# Editing a minibinder against an RST domain-containing protein

The target is an RST domain-containing protein from Pentapetalae, possibly a single domain of it: MPFPTLFSAISREVPPCDMKQVHMHYEQFRAKRLSRGDFVKKLRQIVGDTLLRSTLTELQCKVLFSYQISFLV

The starting design is a helical minibinder of 84 residues: NNKKKESKEERDILIIIINLIKFMLLLIYTPSPEAAEEALEDFEADLDIIDEFVKGKEAKELIRDVRKAFKIVKRFIKKKAKKQ

Here is the predicted structure of the unmutated complex.
């Protein structure tokens, strides 16, 4: 799923200062100063595994269903 | 103690992987290679997130096999997209 979509979903349960750190590390990843794996480790540290896993599970079905409709009818 | 929590986490991870495999197979049938290529990049990001949660050797091997399948499908989709 797109990282910005994931950030929007978790921002309701993550303090704004923590989301600022997430966006800062994301910009380092976009600039290729941080690998995707290392960015994901930062994301885990800031947000926590439980929130990330539950959010990914919930949104994945909705996002993938949207792709399915666009692709197949 | 924490074994039930670990089992639930493993189940959630497995469900995510199964859904990614299911949607990867759907992309093979898609008439829009460009849209499929974008979706594959989003699926790879999800797999990278899951990979950080997984700690077992067998689960890591499953993720590795899924990455190999993504490479094959991605190569196939890119060949279709080159017609642009």
């Amino acid at each position: 799923m797109p990282f910005p979509t994931l950030f929007s979903a978790i921002s309701r349960e993550v303090p704004p200062c923590d989301m600022k750190q997430v966006h800062m590390h994301y910009e380092q990843f976009r600039a290729k100063r941080l690998s995707r794996g290392d960015f994901v480790k930062k994301l885990r540290q800031i947000v926590g595994d439980t929130l990330l896993r539950s959010t990914l599970t919930e949104l994945q079905c909705k996002v993938l269903f949207s792709y399915q409709i666009s692709f197949l009818v | 103690n924490n074994k039930k929590k670990e089992s639930k986490e493993e189940r959630d991870i497995l469900i995510i992987i199964i859904n990614l495999i299911k949607f990867m197979l759907l992309l093979i049938y898609t008439p829009s290679p460009e849209a499929a290529e974008e979706a594959l990049e989003d699926f790879e990001a999800d797999l990278d997130i899951i990979d950080e949660f997984v700690k077992g050797k067998e689960a890591k091997e499953l993720i590795r096999d899924v990455r190999k399948a993504f490479k094959i499908v991605k190569r196939f989709i890119k060949k279709k997209a080159k017609k642009q």

The site is mostly helical. It includes the target's N-terminal Met1, Pro2 and Phe3, a charged stretch with Arg36, Arg44, Asp49 and Arg53, and a largely hydrophobic run from Leu56 to Phe71 interrupted by polar residues such as Gln60. The binder meets it with its first two helices.

All structures and outcomes here come from computation, and none has been measured. Each candidate is built from the parent, the best design so far, and compared with it.

## A39Y and D48I

Which direction does predicted binding move with A39Y and D48I? Sharply downward. In the parent, binder Ala39 rests against target Tyr67, and binder Asp48 forms a salt bridge with target Arg36. The candidate has no reliable bound structure. Tyrosine may crowd a space suited to alanine, and isoleucine cannot pair with arginine, but the two effects cannot be separated.

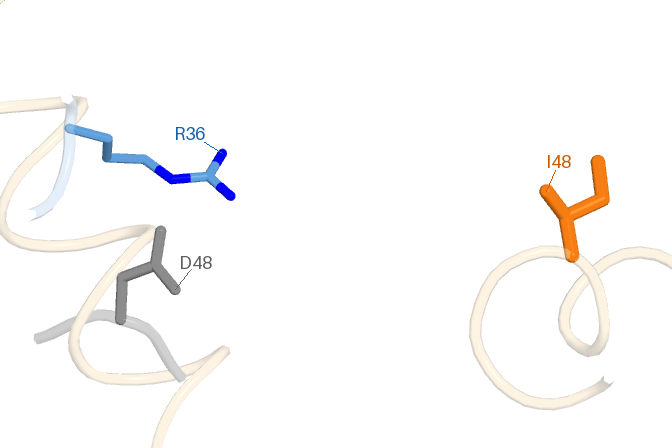
D48I near target Arg36, with the candidate overlaid on the parent's pose; in close-ups, the old side chain is gray, the new one orange and target residues blue. Throughout, dashed lines are the polar contacts of just the one model drawn; the text follows the consensus of the predictions, so the two can differ.

## Y29A

How does Y29A affect modelled binding? It is roughly neutral, and the parent stays. Neither tyrosine nor alanine at binder position 29, in the first helix, keeps a steady contact with the target, which probably explains why the ring is dispensable.

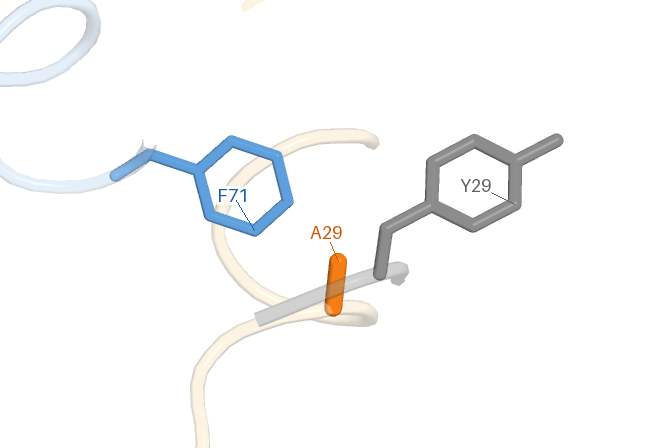
Y29A, shown with target Phe71.

## F43I

Should F43I be avoided? Not necessarily: predicted binding is about equal, though the edit is not kept. Binder Phe43, in the second helix, lies against target Leu64, whereas isoleucine only grazes target Met1. Binder Phe23 and Leu26 pick up contacts with target Tyr67 and Phe71, respectively, which may compensate.

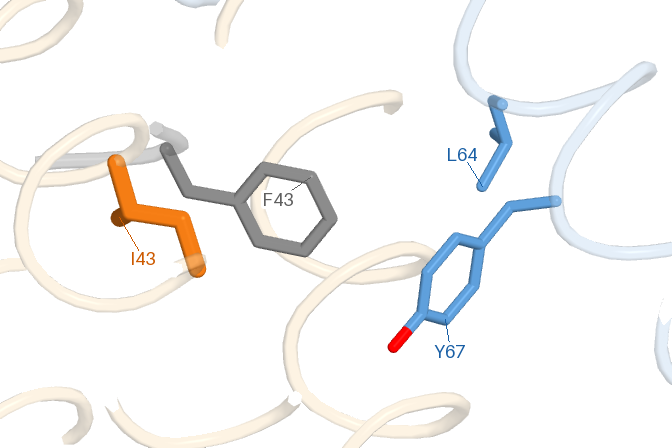
F43I, shown with target Leu64 and Tyr67.

## I16E

Does I16E leave the binder better or worse than the parent? Worse, by prediction. Binder Ile16, in the first helix, sits against target Leu56, Thr57 and Gln60, with a backbone hydrogen bond to Gln60. With glutamate, no dependable pose emerges. Burying a charge against leucine is a likely cost.

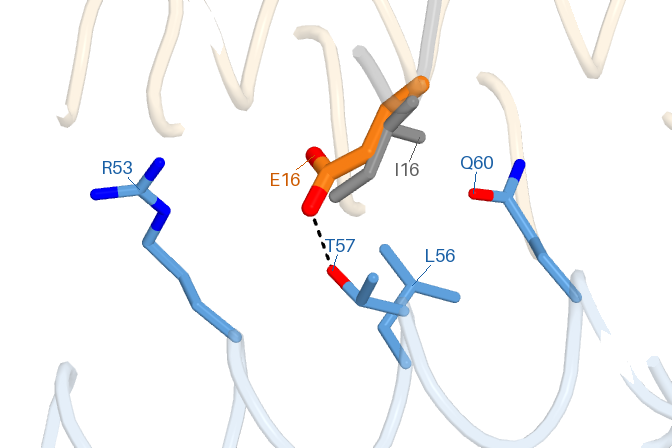
I16E, shown with target Arg53, Leu56, Thr57 and Gln60.

## D42L

What is the expected outcome of D42L? Probably diminished binding. Binder Asp42, in the second helix, touches target Met1 and Pro2, shares a backbone hydrogen bond with Met1 and also hydrogen-bonds to target Tyr67. The leucine candidate cannot be placed with confidence, suggesting that this spot beside the target's N-terminus prefers a small, acidic side chain.

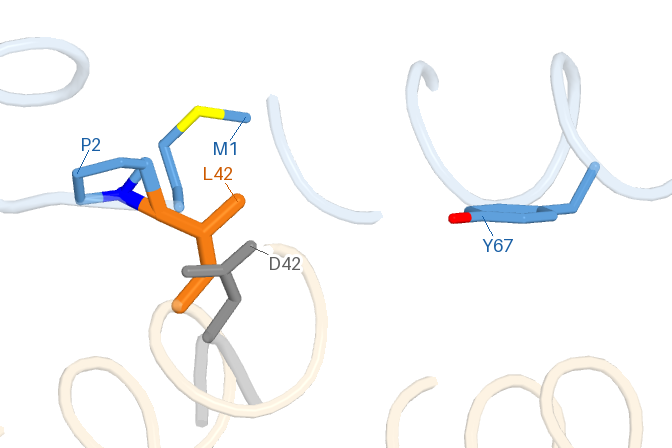
D42L, shown with target Met1, Pro2 and Tyr67.

## F53M

Which way does F53M move predicted binding? Strongly upward, and the candidate becomes the parent. Binder position 53, in the second helix, touches target Arg44, Asp49, Leu52 and Arg53 both before and after, so the partners alone do not explain the gain. Flexible methionine may fit among them better than a rigid ring and let the binder settle differently. Consistent with that, binder Asn19 now hydrogen-bonds to target Gln60 and touches Leu64, while some other first-helix contacts lapse.

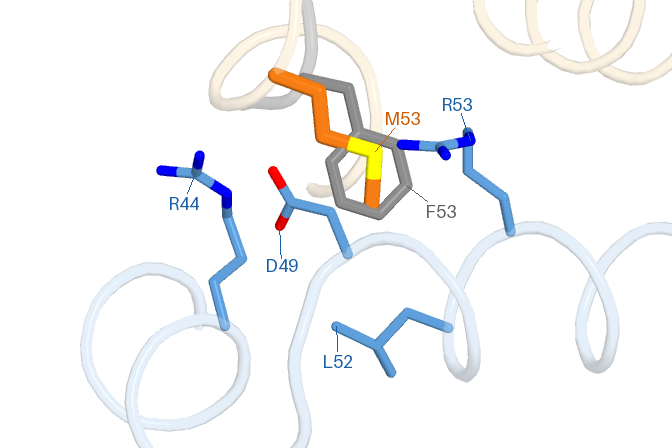
F53M, shown with target Arg44, Asp49, Leu52 and Arg53.

## N19M and L26A

What effect do N19M and L26A have on computed binding? A very unfavourable one. In the parent's first helix, Asn19 hydrogen-bonds to target Gln60, and Leu26 leans on target Tyr67 and Phe71. The candidate yields no trustworthy complex. Methionine lacks the amide and alanine lacks the reach, so either edit could be responsible.

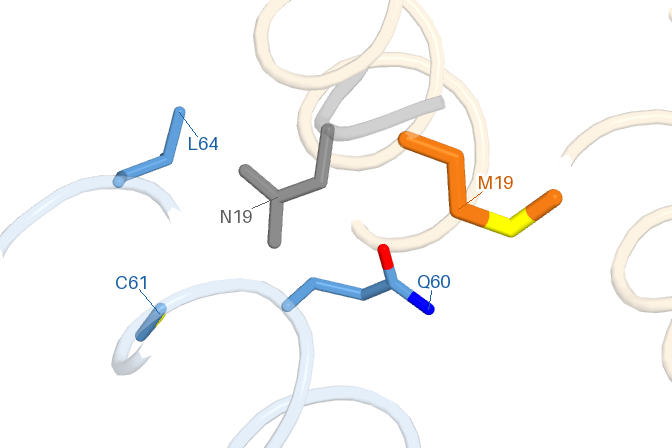
N19M, shown with target Gln60, Cys61 and Leu64.

## E44K and I49F

Should the pairing of E44K and I49F be avoided? Yes, predicted binding drops steeply. In the parent's second helix, Glu44 skims target Arg36, and Ile49 nestles against target Val40 and Leu56. The candidate's position on the target is uncertain. Lysine brings a like charge near the arginine, and phenylalanine may overfill the hydrophobic patch, but neither is tested alone.

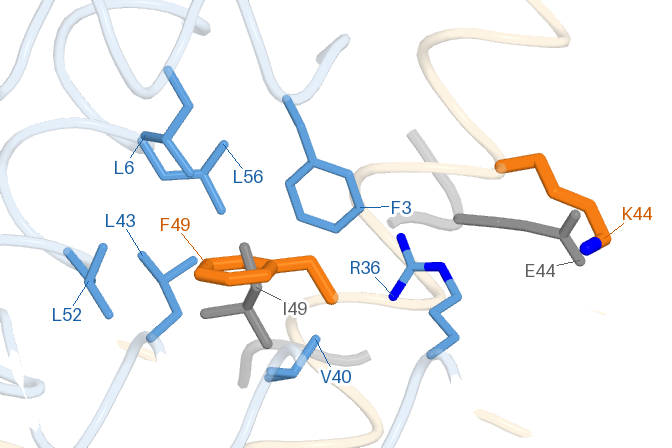
I49F and E44K, shown with target Phe3, Leu6, Arg36, Val40, Leu43, Leu52 and Leu56.

## L26I and D42F

Is binding better or worse with L26I and D42F? Much worse, as modelled. Binder residue 26 shifts from target Tyr67 and Phe71 to Leu64 and Tyr67. Binder residue 42 leaves target Met1 and Pro2 for Leu59, and binder Asp46 loses its hydrogen bond to the Met1 backbone. The loosened hold on the N-terminus is a plausible cause, in keeping with D42L, although L26I may contribute.

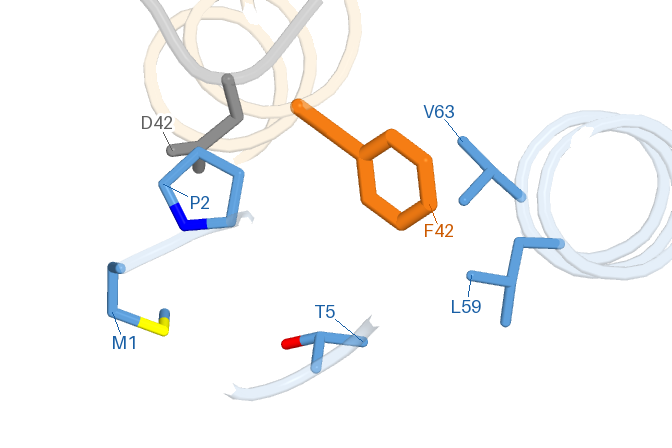
D42F, shown with target Met1, Pro2, Thr5, Leu59 and Val63.

## D12A and L26I

What is expected of D12A with L26I? Probably much weaker binding. In the parent, binder Asp12 only brushes target Arg53 and Thr57, while binder Leu26 meets the target's Tyr67 and Phe71 rings. No convincing pose remains after the edits. Losing an acid near arginine could matter, as could the altered branching at position 26. L26I recurs in poorly performing candidates, but never by itself.

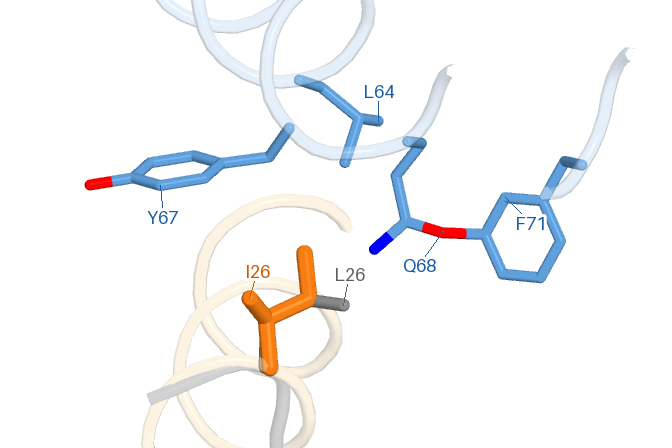
L26I, shown with target Leu64, Tyr67, Gln68 and Phe71.

## F23Y and M53F

Where does predicted binding go with F23Y and M53F? Far downward. The parent's Phe23 lies on target Gln60, Val63 and Leu64, and its Met53 sits among target Arg44, Asp49, Leu52 and Arg53. The candidate has no well-defined pose. Undoing the favourable F53M edit could account for much of the loss, so the cost of a hydroxyl at position 23 remains unknown.

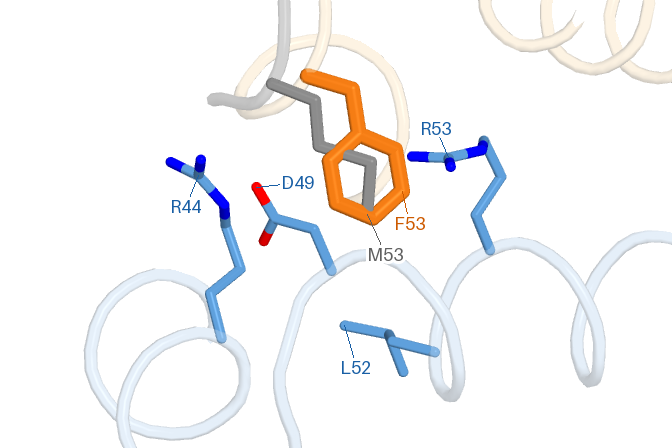
M53F, shown with target Arg44, Asp49, Leu52 and Arg53.

## A45I and M53F

How do A45I and M53F bear on modelled binding? Very unfavourably. Binder Ala45 touches target Phe3, and isoleucine extends to target Phe29 and Arg36 as well. However, phenylalanine at binder position 53 loses methionine's contact with target Arg44, and binder Asn19 loses its hydrogen bond to target Gln60. This largely reverses what F53M brought, pointing to position 53 without clearing A45I.

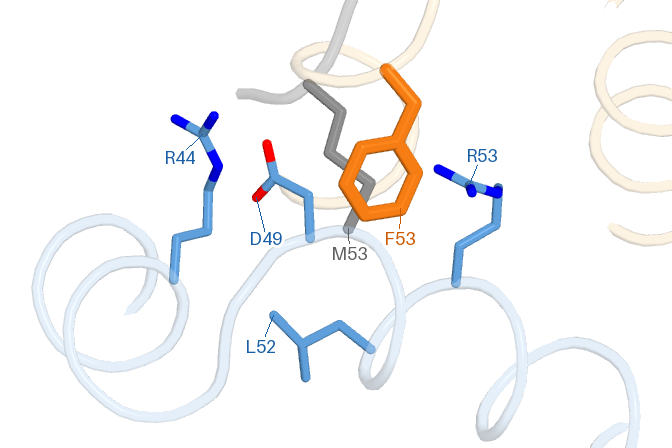
M53F, shown with target Arg44, Asp49, Leu52 and Arg53.

## E41K

Is E41K an edit to avoid? Not necessarily: it is predicted to be about neutral, and the parent stays. Glutamate and lysine at binder position 41, in the second helix, both make only glancing contact with target Arg36. The position is probably too peripheral for a charge reversal to matter.

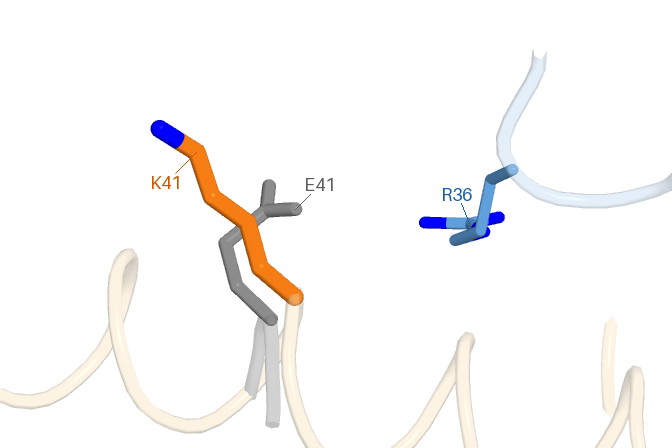
E41K, shown with target Arg36.

## E52Q

Does E52Q make for better or worse predicted binding? Better, and this candidate is the new parent. Binder Glu52, in the second helix, touches target Val40, Lys41 and Arg44, with a backbone hydrogen bond to Arg44. Glutamine keeps that bond and the packing against Val40 and Arg44, and adds hydrogen bonds to the backbone of target Gly37 and Lys41. An amide can donate to backbone carbonyls where a carboxylate cannot, which plausibly outweighs giving up a negative charge beside basic residues.

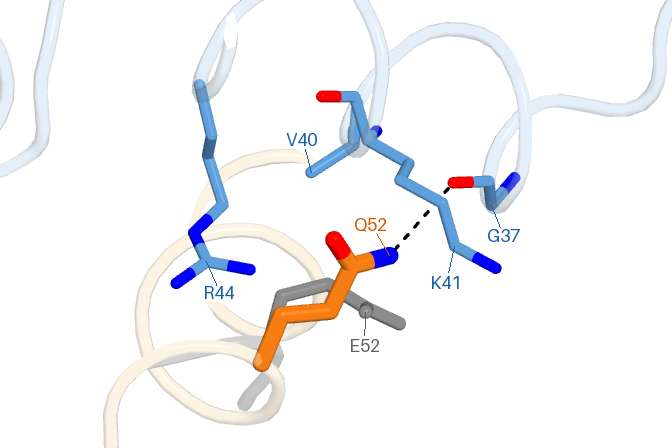
E52Q, shown with target Gly37, Val40, Lys41 and Arg44.

## Q52Y

What binding outcome is expected from Q52Y? Probably a decline. Tyrosine at binder position 52 still touches target Val40 and Arg44 and hydrogen-bonds to the Gly37 backbone, but it loses glutamine's hydrogen bonds with Lys41 and Arg44. The bulky ring seems a poorer match for this stretch of helix, and a salt bridge gained between binder Asp12 and target Arg53 does not make up the difference.

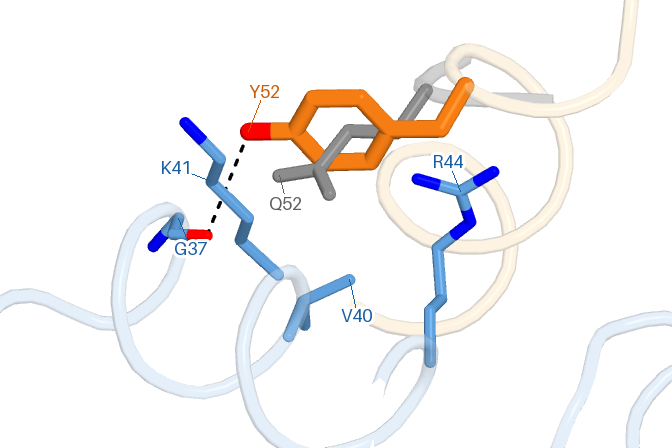
Q52Y, shown with target Gly37, Val40, Lys41 and Arg44.

## I13N and L27I

In which direction do I13N and L27I move predicted binding? Upward, and both edits are kept. In the first helix, binder Ile13 merely rests against target Arg53, whereas asparagine hydrogen-bonds to it. Binder position 27 has no steady target contact before or after. The new polar contact is the more obvious explanation, but an indirect effect of L27I cannot be excluded.

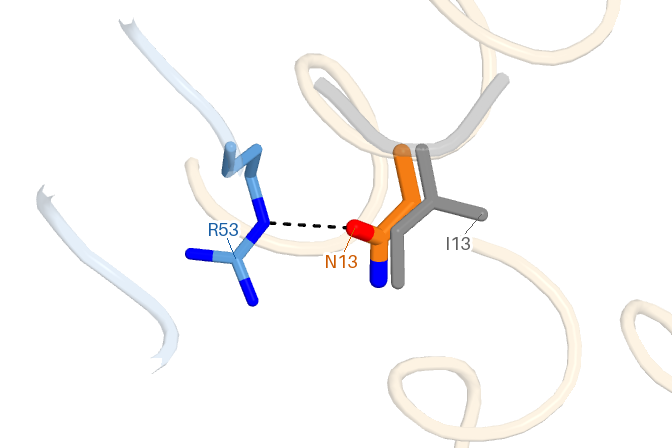
I13N, shown with target Arg53.

## The resulting design

The best design carries I13N, L27I, E52Q and F53M. It is predicted to bind far better than the start, with a confidently modelled interface.

Its sequence is: NNKKKESKEERDNLIIIINLIKFMLLIIYTPSPEAAEEALEDFEADLDIIDQMVKGKEAKELIRDVRKAFKIVKRFIKKKAKKQ

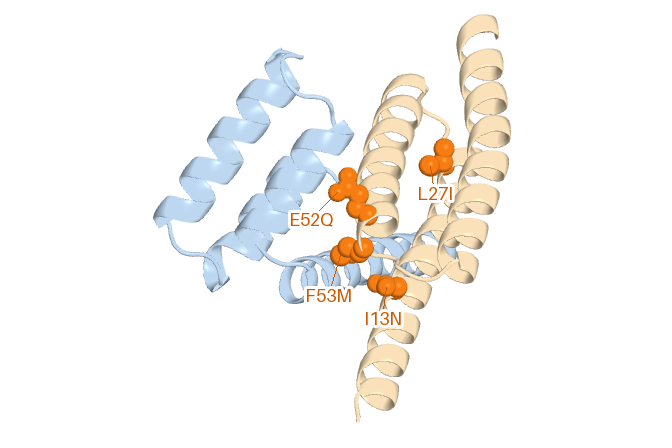
The final complex, with the target pale blue, the binder pale orange and side chains that differ from the start as orange spheres.

## What does this target want from a binder?

The predictions most clearly favour methionine over phenylalanine at binder position 53, against target Arg44, Asp49 and Arg53. Next door, at position 52, they favour glutamine, whose amide reaches the target's backbone, over glutamate or tyrosine. Single edits also support keeping hydrophobic Ile16 against target Leu56 and acidic Asp42 at the target's N-terminus, where binder Asp46 adds a hydrogen bond.

The remaining preferences rest on paired edits and modelled contacts, so they are less certain. Small amides at binder positions 13 and 19 suit target Arg53 and Gln60, respectively. Binder Phe23, Leu26 and Ile49 cover the target's hydrophobic patches, and binder Glu44 and Asp48 pair with target Arg36.

The predictions argue against a charge like glutamate's at position 16, a hydrophobic residue at 42, and aromatic rings at 52 or 53. Binder positions 29, 41 and 43 tolerate the edits tried, with no predicted gain.